The target was a DUF3223 domain-containing protein from Betaproteobacteria.

Target sequence: MGRAISITLGAHLFKIKYDLIRFIREVVDRYQVGDYLNAEDTRFCMTLFESHSNYPDKLAPGVARIQLLIQEKGSRGFQIHKLDGTSGNISWTDCVNNRE

Starting nanobody (VHH) binder, numbered sequentially along the chain: QVQLVESGGGLVQAGDSLTLSCAASGRTSGIFVTGWFRQHPGKEREFVASISSINGATYYADSVKGRFTISRDDVKNMVYLQMNSLKPEDTAVYYCAAVVLTPGGRRGSYKKYWGQGTQVTVSS

All structures and effects on binding described here were predicted by computation, and none was measured.

The first step introduced Phe32Leu into CDR1 of the starting design, the initial template, and predicted affinity fell. The phenylalanine had rested against target Thr42, Met46, Val63 and Ala64, whereas leucine reached only Thr42 and Ala64. New contacts from binder Phe37 to target Leu83 and binder Val99 to target Ala64 apparently did not compensate, and the template was kept.

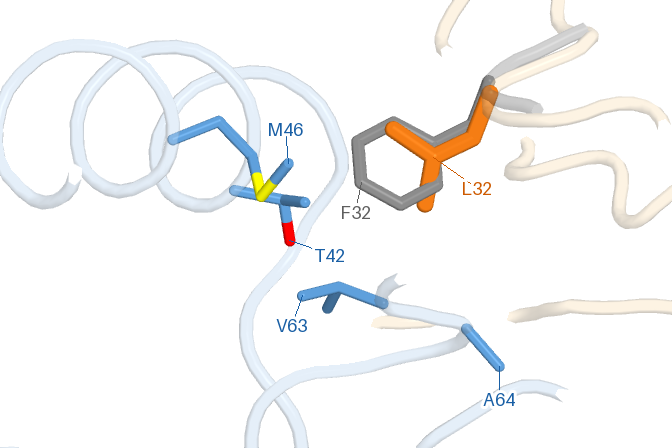
Phe32Leu, with the old side chain in gray, the new one in orange, and target Thr42, Met46, Val63 and Ala64 in blue. These views use one predicted model apiece and draw its polar contacts as dashes; the text goes by what most predictions agree on, which may be fewer bonds.

Tyr59Thr, in CDR2, made predicted affinity fall sharply. The tyrosine had hydrogen-bonded to the backbone of target Pro56 and lain across that residue and the Leu59–Gly62 stretch. Threonine was probably too short to cover this surface, although the variant could not be placed reliably on the target.

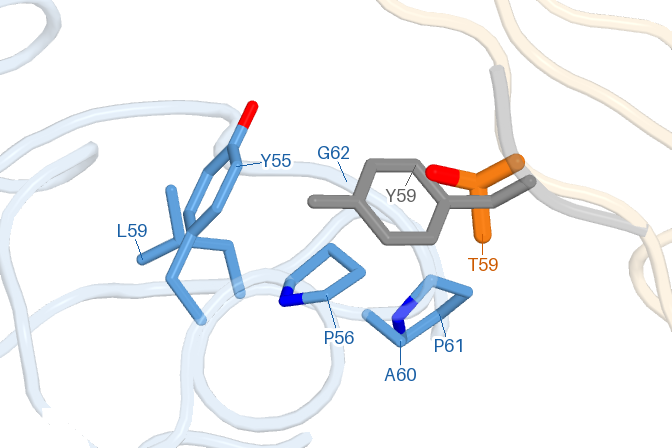
Tyr59Thr beside target Pro56, Leu59, Ala60, Pro61 and Gly62.

With Phe32Asn/Ala57Phe, predicted affinity rose, and the variant became the template. Asn32 replaced nonpolar packing with hydrogen bonds to the backbone of target Val63 and Ala64, which leucine's side chain could not have formed. In CDR2, Phe57 lay against target Tyr55 and Pro56, where alanine had only grazed Tyr55. The binder's Phe37 and Val99 contacts appeared again, and its Thr102 formed a main-chain hydrogen bond with target Ala39, while its Asn55 lost the bond to target Tyr55. Neither mutation could be credited alone.

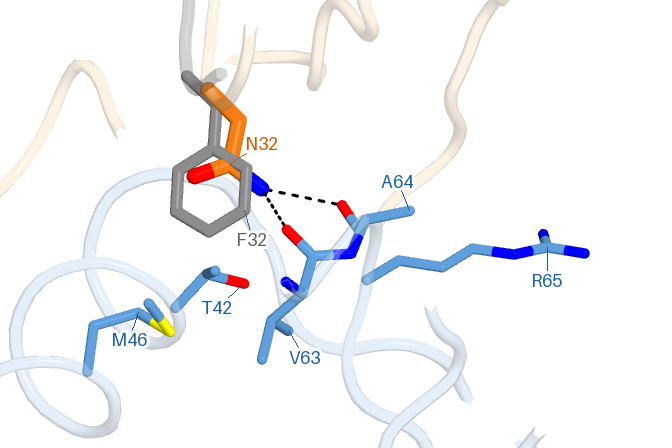
Phe32Asn among target Thr42, Met46, Val63, Ala64 and Arg65.

Ser52Gln, in CDR2, raised predicted affinity and was carried forward. Serine had scarcely reached target Met46, but the longer glutamine packed against Met46 and Val63 and hydrogen-bonded to the Val63 backbone. It plausibly filled a gap while satisfying a polar main-chain group. Binder Asn55 regained its bond to target Tyr55, and binder Thr102 lost its bond to target Ala39.

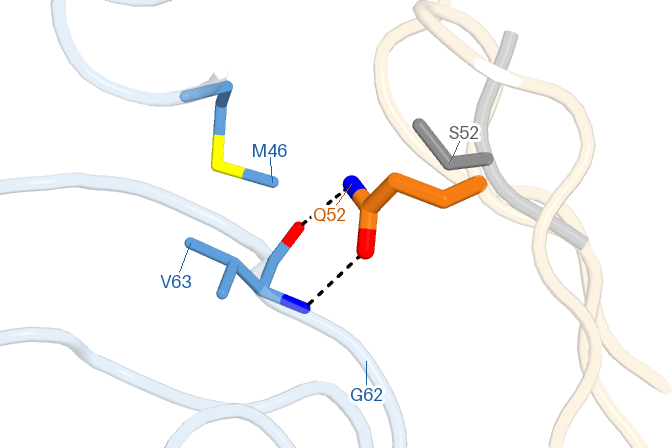
Ser52Gln with target Met46, Gly62 and Val63.

Phe57Asn/Tyr59Trp/Arg106Glu left predicted affinity about the same, and the template stood. Asn57 traded packing against target Pro56 for a hydrogen bond to target Tyr55, and binder Asn55 lost its bond to target Glu50. Trp59 reproduced the tyrosine's contacts, suggesting that another large aromatic hydrogen-bond donor could serve there. CDR3 position 106 remained peripheral with either charge.

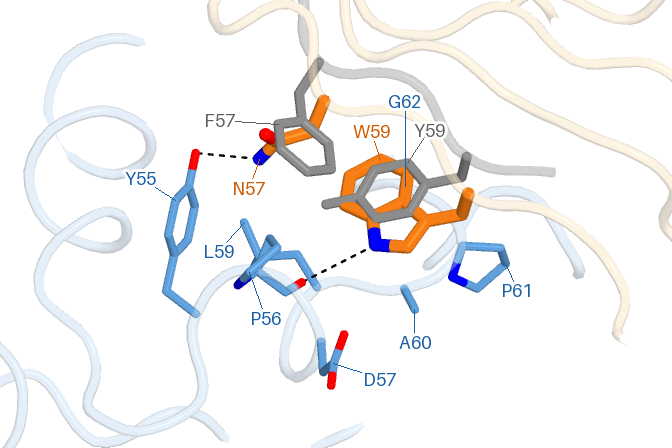
Tyr59Trp and Phe57Asn near target Tyr55, Pro56 and Leu59–Gly62.

The next step combined Gly35Ile/Arg106Val/Tyr110Trp, and predicted affinity fell steeply. In the template, Gly35 of CDR1 and Arg106 had only brushed target Leu83 and Tyr36, respectively, while Tyr110 of CDR3 leaned on target Arg65. No dependable complex was obtained for the variant. Added bulk at position 35 or 110 may have interfered, but the cause was unresolved.

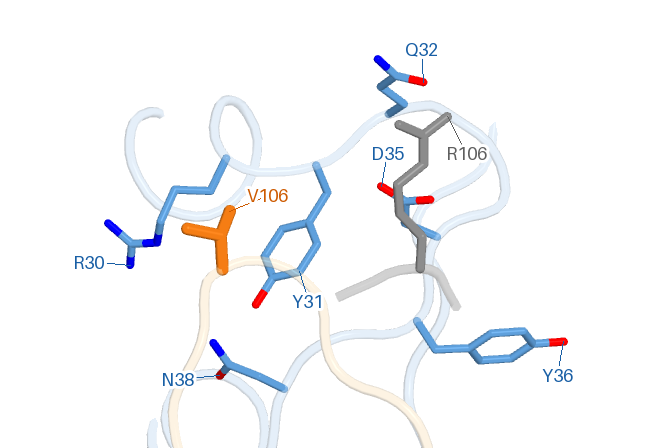
Arg106Val, with the variant laid onto the earlier design's pose, near target Arg30, Tyr31, Asp35 and Tyr36.

Gln52Ser/Ile54Val, both in CDR2, lowered predicted affinity. Restoring serine removed the packing and backbone hydrogen bond at target Val63 and left little contact with Met46. Val54 still met target Arg43 and Met46, as isoleucine had. Since Ser52Gln alone had helped, its reversal was the likelier cause.

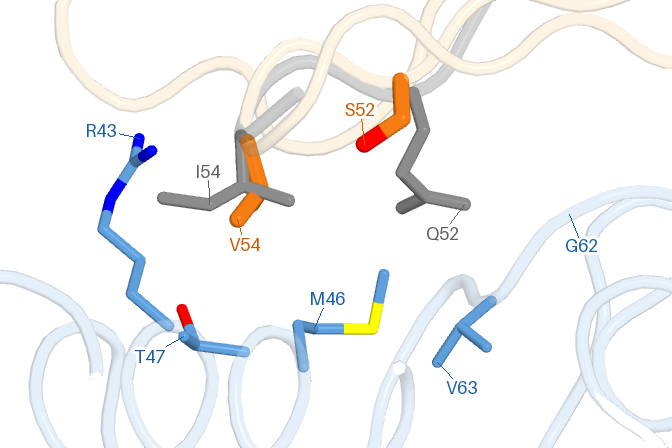
Ile54Val and Gln52Ser facing target Arg43, Met46 and Val63.

After Asn55Leu/Tyr110Gln, predicted affinity fell by a wide margin. Leu55 packed against target Met46 and Thr47 but could not make the asparagine's hydrogen bonds to target Glu50 and Tyr55. Gln110 kept only glancing contact with target Ala64 and Arg65. Binder Tyr59 also lost its bond to target Pro56, and binder Leu101 its packing against target Ala39, so the disturbance seemed to spread beyond the mutated sites.

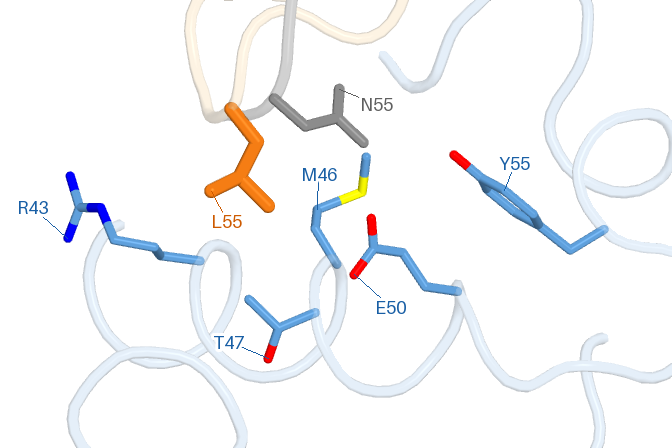
Asn55Leu with target Met46, Thr47, Glu50 and Tyr55.

Gly30Asn/Val33Ile/Phe57Arg produced a rise in predicted affinity and became the template. In CDR1, Asn30 hydrogen-bonded to target Arg43, where glycine had made no lasting contact. Ile33 kept valine's packing against target Ala64 and Leu83 and extended it to Gly62 and Val63. Arg57, with its long stem and polar tip, stayed against target Pro56 while adding a hydrogen bond to target Tyr55. Each mutation added contact, and their contributions were not separated.

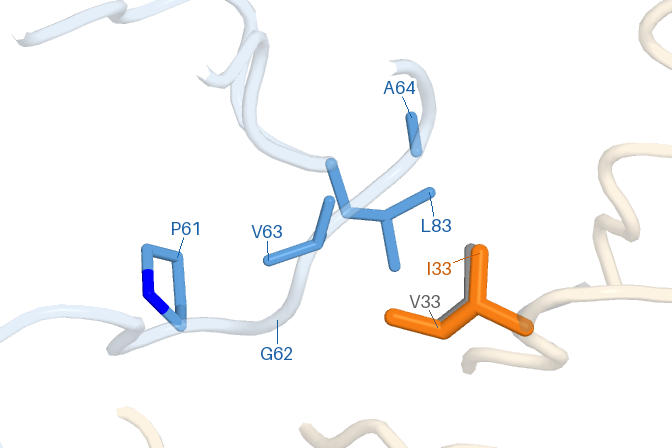
Val33Ile beside target Gly62, Val63, Ala64 and Leu83.

With Ile33Leu/Arg107Pro, predicted affinity fell. Leu33 still met target Gly62, Val63 and Leu83 but no longer packed against Ala64. CDR3 position 107 made no persistent contact as either residue, so the contacts pointed toward the altered branching at position 33.

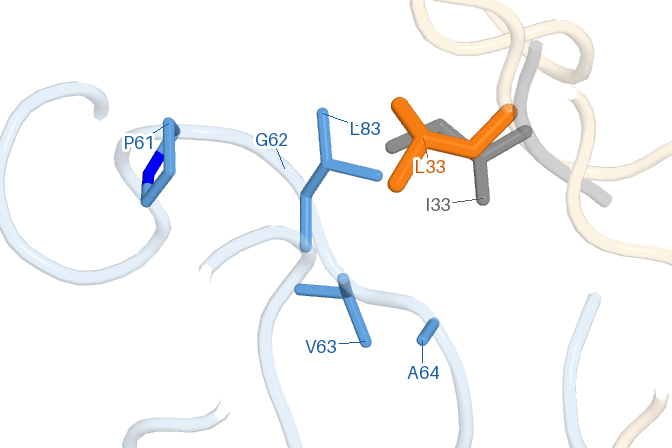
Ile33Leu with target Pro61–Ala64 and Leu83.

Leu101Arg, in CDR3, caused a large fall in predicted affinity. Leucine had nestled against Ala39 and Thr42 of a target helix, whereas arginine only skimmed Ala39, suggesting that a long, charged side chain fitted this patch poorly. Hydrogen bonds from binder Asn32 to target Val63 and binder Asn55 to target Tyr55 also disappeared. Binder Tyr110 gained contacts with target Tyr36 and Leu37, evidently without offsetting the losses.

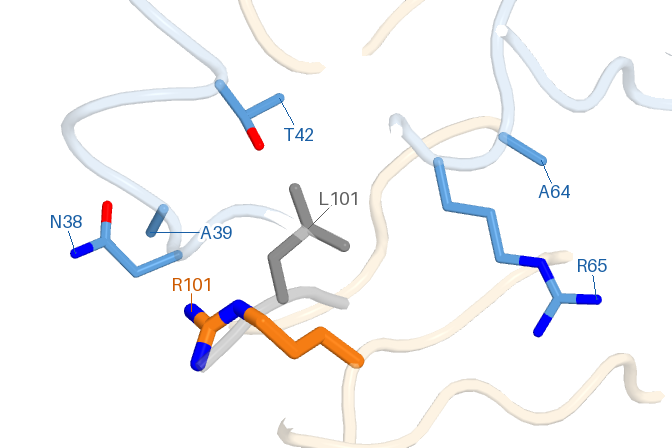
Leu101Arg near target Asn38, Ala39 and Thr42.

Ile33Leu on its own lowered predicted affinity. Leucine retained target Gly62 and Leu83 but lost Val63 and Ala64, while binder Arg57 gained packing against target Tyr55. Because leucine and isoleucine are isomers, shape was a more likely explanation than size or hydrophobicity.

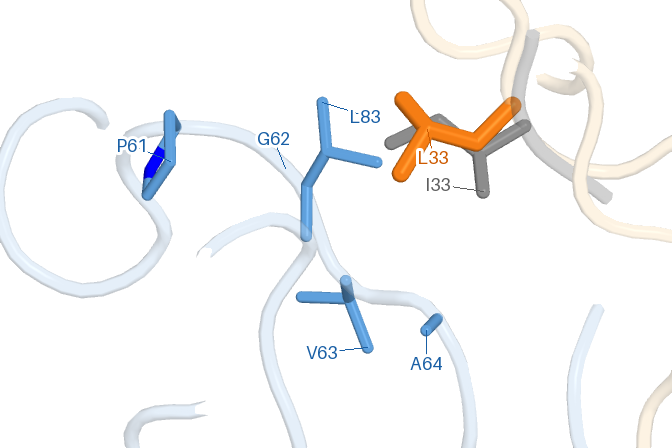
Ile33Leu alongside target Gly62, Val63, Ala64 and Leu83.

When the pair Ile33Leu/Arg106Gly was introduced, predicted affinity fell. Leu33 again missed target Val63 and Ala64, and binder Gln52 stopped packing against Val63. Gly106 formed a main-chain hydrogen bond with target Tyr36, which did not appear to make up for these losses.

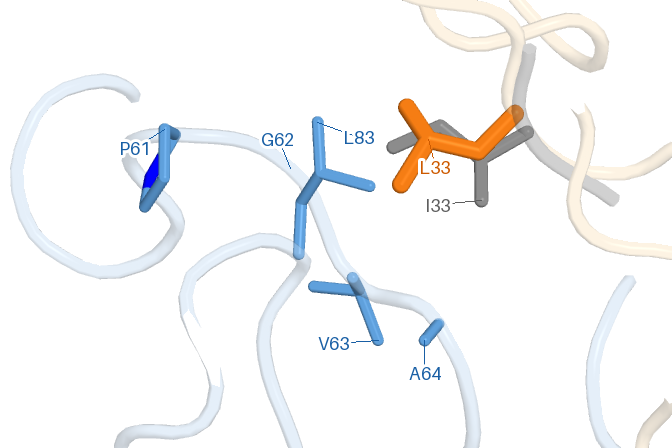
Ile33Leu next to target Pro61–Ala64 and Leu83.

Asn30Lys/Tyr110Phe left predicted affinity essentially unchanged and was not retained. Lys30 gave up the hydrogen bond to target Arg43, a residue of like charge. Phe110 kept the contact with target Arg65 and added Ala64 and His81, while binder Thr102 hydrogen-bonded to Arg65. These changes may have cancelled, or each may have mattered little.

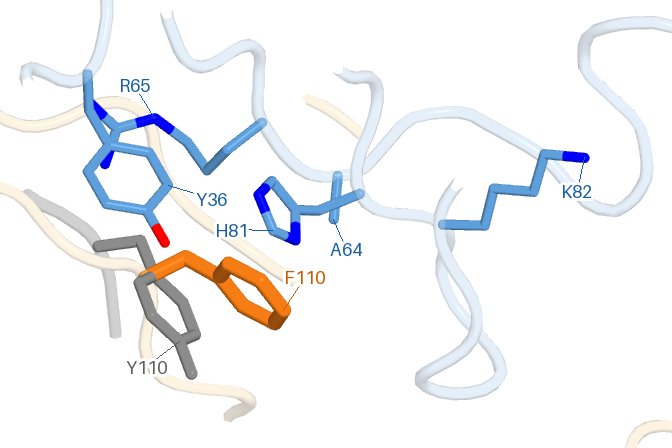
Tyr110Phe, with the old binder laid onto the new pose, near target Ala64, Arg65 and His81.

The combination Ile33Leu/Ile54Val/Pro103Ser brought a fall in predicted affinity. Val54 preserved packing against target Arg43 and Met46, and CDR3 position 103 stayed at the fringe of target Ala39 and Glu40. Leu33 lacked contact with target Val63 and Ala64, and binder Gln52 lost its Val63 packing, so Ile33Leu could have accounted for the result.

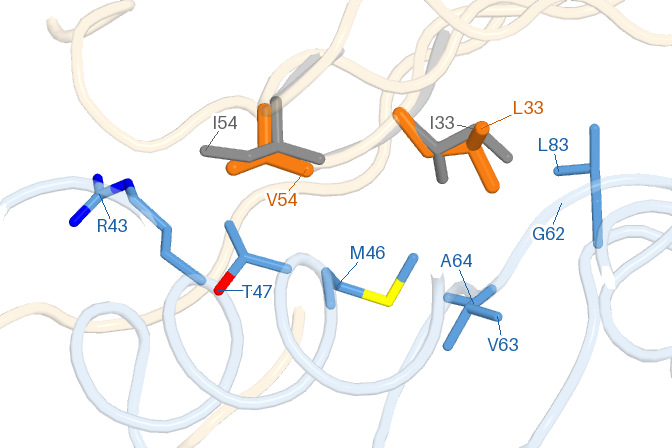
Ile33Leu and Ile54Val with target Arg43, Met46, Val63, Ala64 and Leu83.

With Arg107Pro alone, predicted affinity held roughly level, and the template was kept. Proline settled against target Asp35, where arginine had no stable partner, and binder Arg106 met target Tyr31. These contacts seemed to add little, and the result supported Ile33Leu as the cause of the earlier fall with Ile33Leu/Arg107Pro.

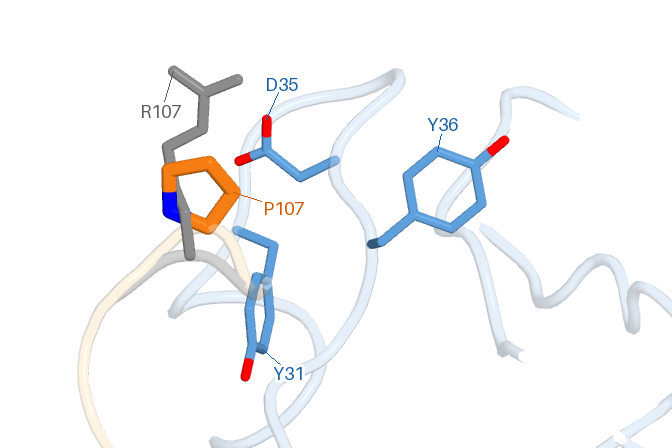
Arg107Pro beside target Tyr31, Asp35 and Tyr36.

Val99Glu/Thr102Tyr/Gly108Leu, all in CDR3, lowered predicted affinity. Glu99 kept valine's contact with target Ala64 and added a salt bridge to Arg65, and Leu108 covered target Tyr36, Leu37 and Asn38, where glycine had hardly made contact. Tyr102, however, lost the main-chain hydrogen bond to target Ala39 that threonine made in this template. That loss, or the cost of desolvating glutamate, may have dominated, but the contacts alone did not explain the fall.

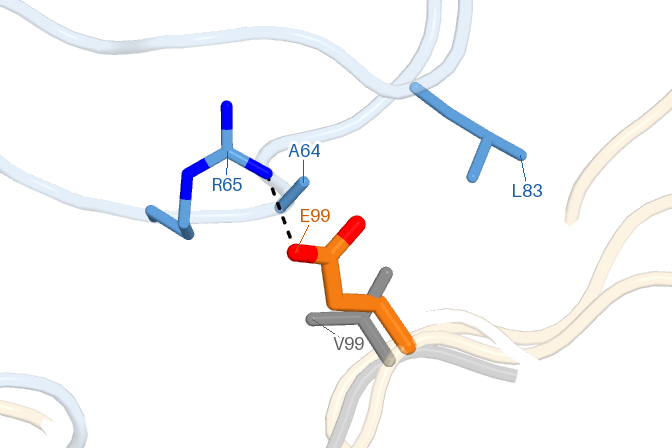
Val99Glu with target Ala64, Arg65 and Leu83.

Leu101His made no appreciable difference to predicted affinity and was not adopted. Histidine stayed against target Ala39 and exchanged Thr42 for Asn38, while binder Arg106, Arg107 and Tyr110 picked up contacts with target Asn38, Tyr31 and Tyr36, respectively. Continued packing against Ala39 may explain why histidine was tolerated where arginine was not.

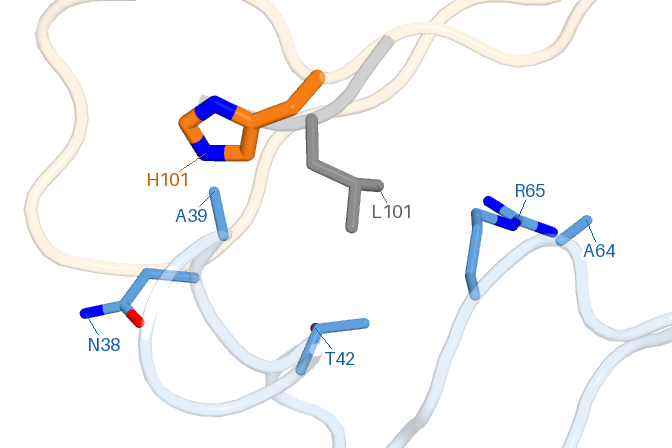
Leu101His near target Asn38, Ala39 and Thr42.

On mutation Ile33Met, predicted affinity fell sharply. Methionine touched target Gly62 and Leu83 but not Val63 or Ala64, and target Tyr55 lost its hydrogen bond with binder Asn55 while gaining packing from binder Arg57. Like leucine, methionine lacks the β-branch of valine and isoleucine, which may be what brought those residues against Ala64.

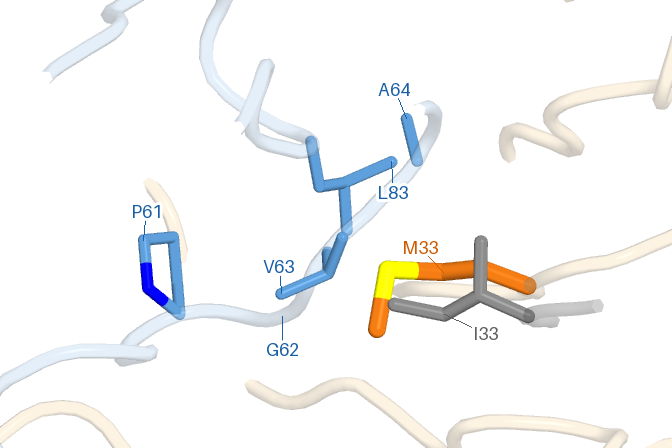
Ile33Met among target Gly62, Val63, Ala64 and Leu83.

The best design overall carried Gly30Asn/Phe32Asn/Val33Ile/Ser52Gln/Ala57Arg relative to the start. Its predicted affinity was far higher than that of the starting nanobody, and its interface was modelled with confidence.

Final sequence: QVQLVESGGGLVQAGDSLTLSCAASGRTSNINITGWFRQHPGKEREFVASIQSINGRTYYADSVKGRFTISRDDVKNMVYLQMNSLKPEDTAVYYCAAVVLTPGGRRGSYKKYWGQGTQVTVSS

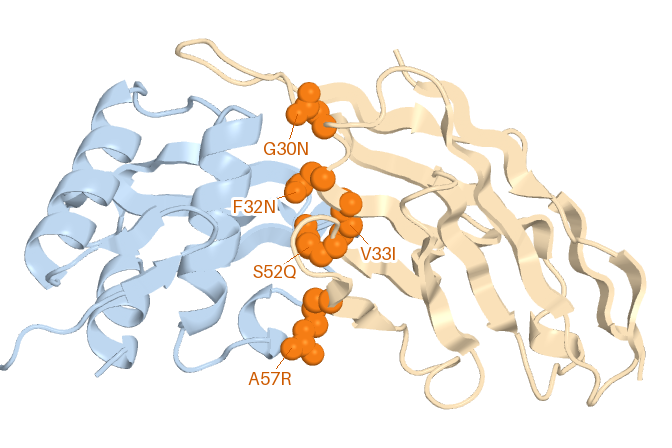
The whole final complex, with the target in pale blue, the binder in pale orange and the side chains that differ from the start as orange spheres.

Taken together, the predictions favored a binder that covered target Pro61–Ala64 and Leu83 with close packing and hydrogen bonds to the backbone. Binder Asn32, Ser50 and Gln52 supplied those bonds, and β-branched Ile33 supplied packing, supported by Val99 and framework Phe37 and Phe47. The preferred designs had a large aromatic residue at binder position 59 across target Leu59–Gly62, and a polar Asn55 facing target Glu50 and Tyr55. Along the target's Ala39–Met46 helix, they used a branched nonpolar residue at binder position 54 and leucine or histidine at 101, while tyrosine or phenylalanine at 110 met target Arg65. Binder Asn30 and Arg57 added hydrogen bonds, although their individual value was not established.

The predictions disfavored leucine at binder position 32, leucine or methionine at 33, serine at 52, threonine at 59 and arginine at 101, as well as the combinations Asn55Leu/Tyr110Gln and Gly35Ile/Arg106Val/Tyr110Trp. No variant that added contacts through binder positions 106–108 showed a rise in predicted affinity.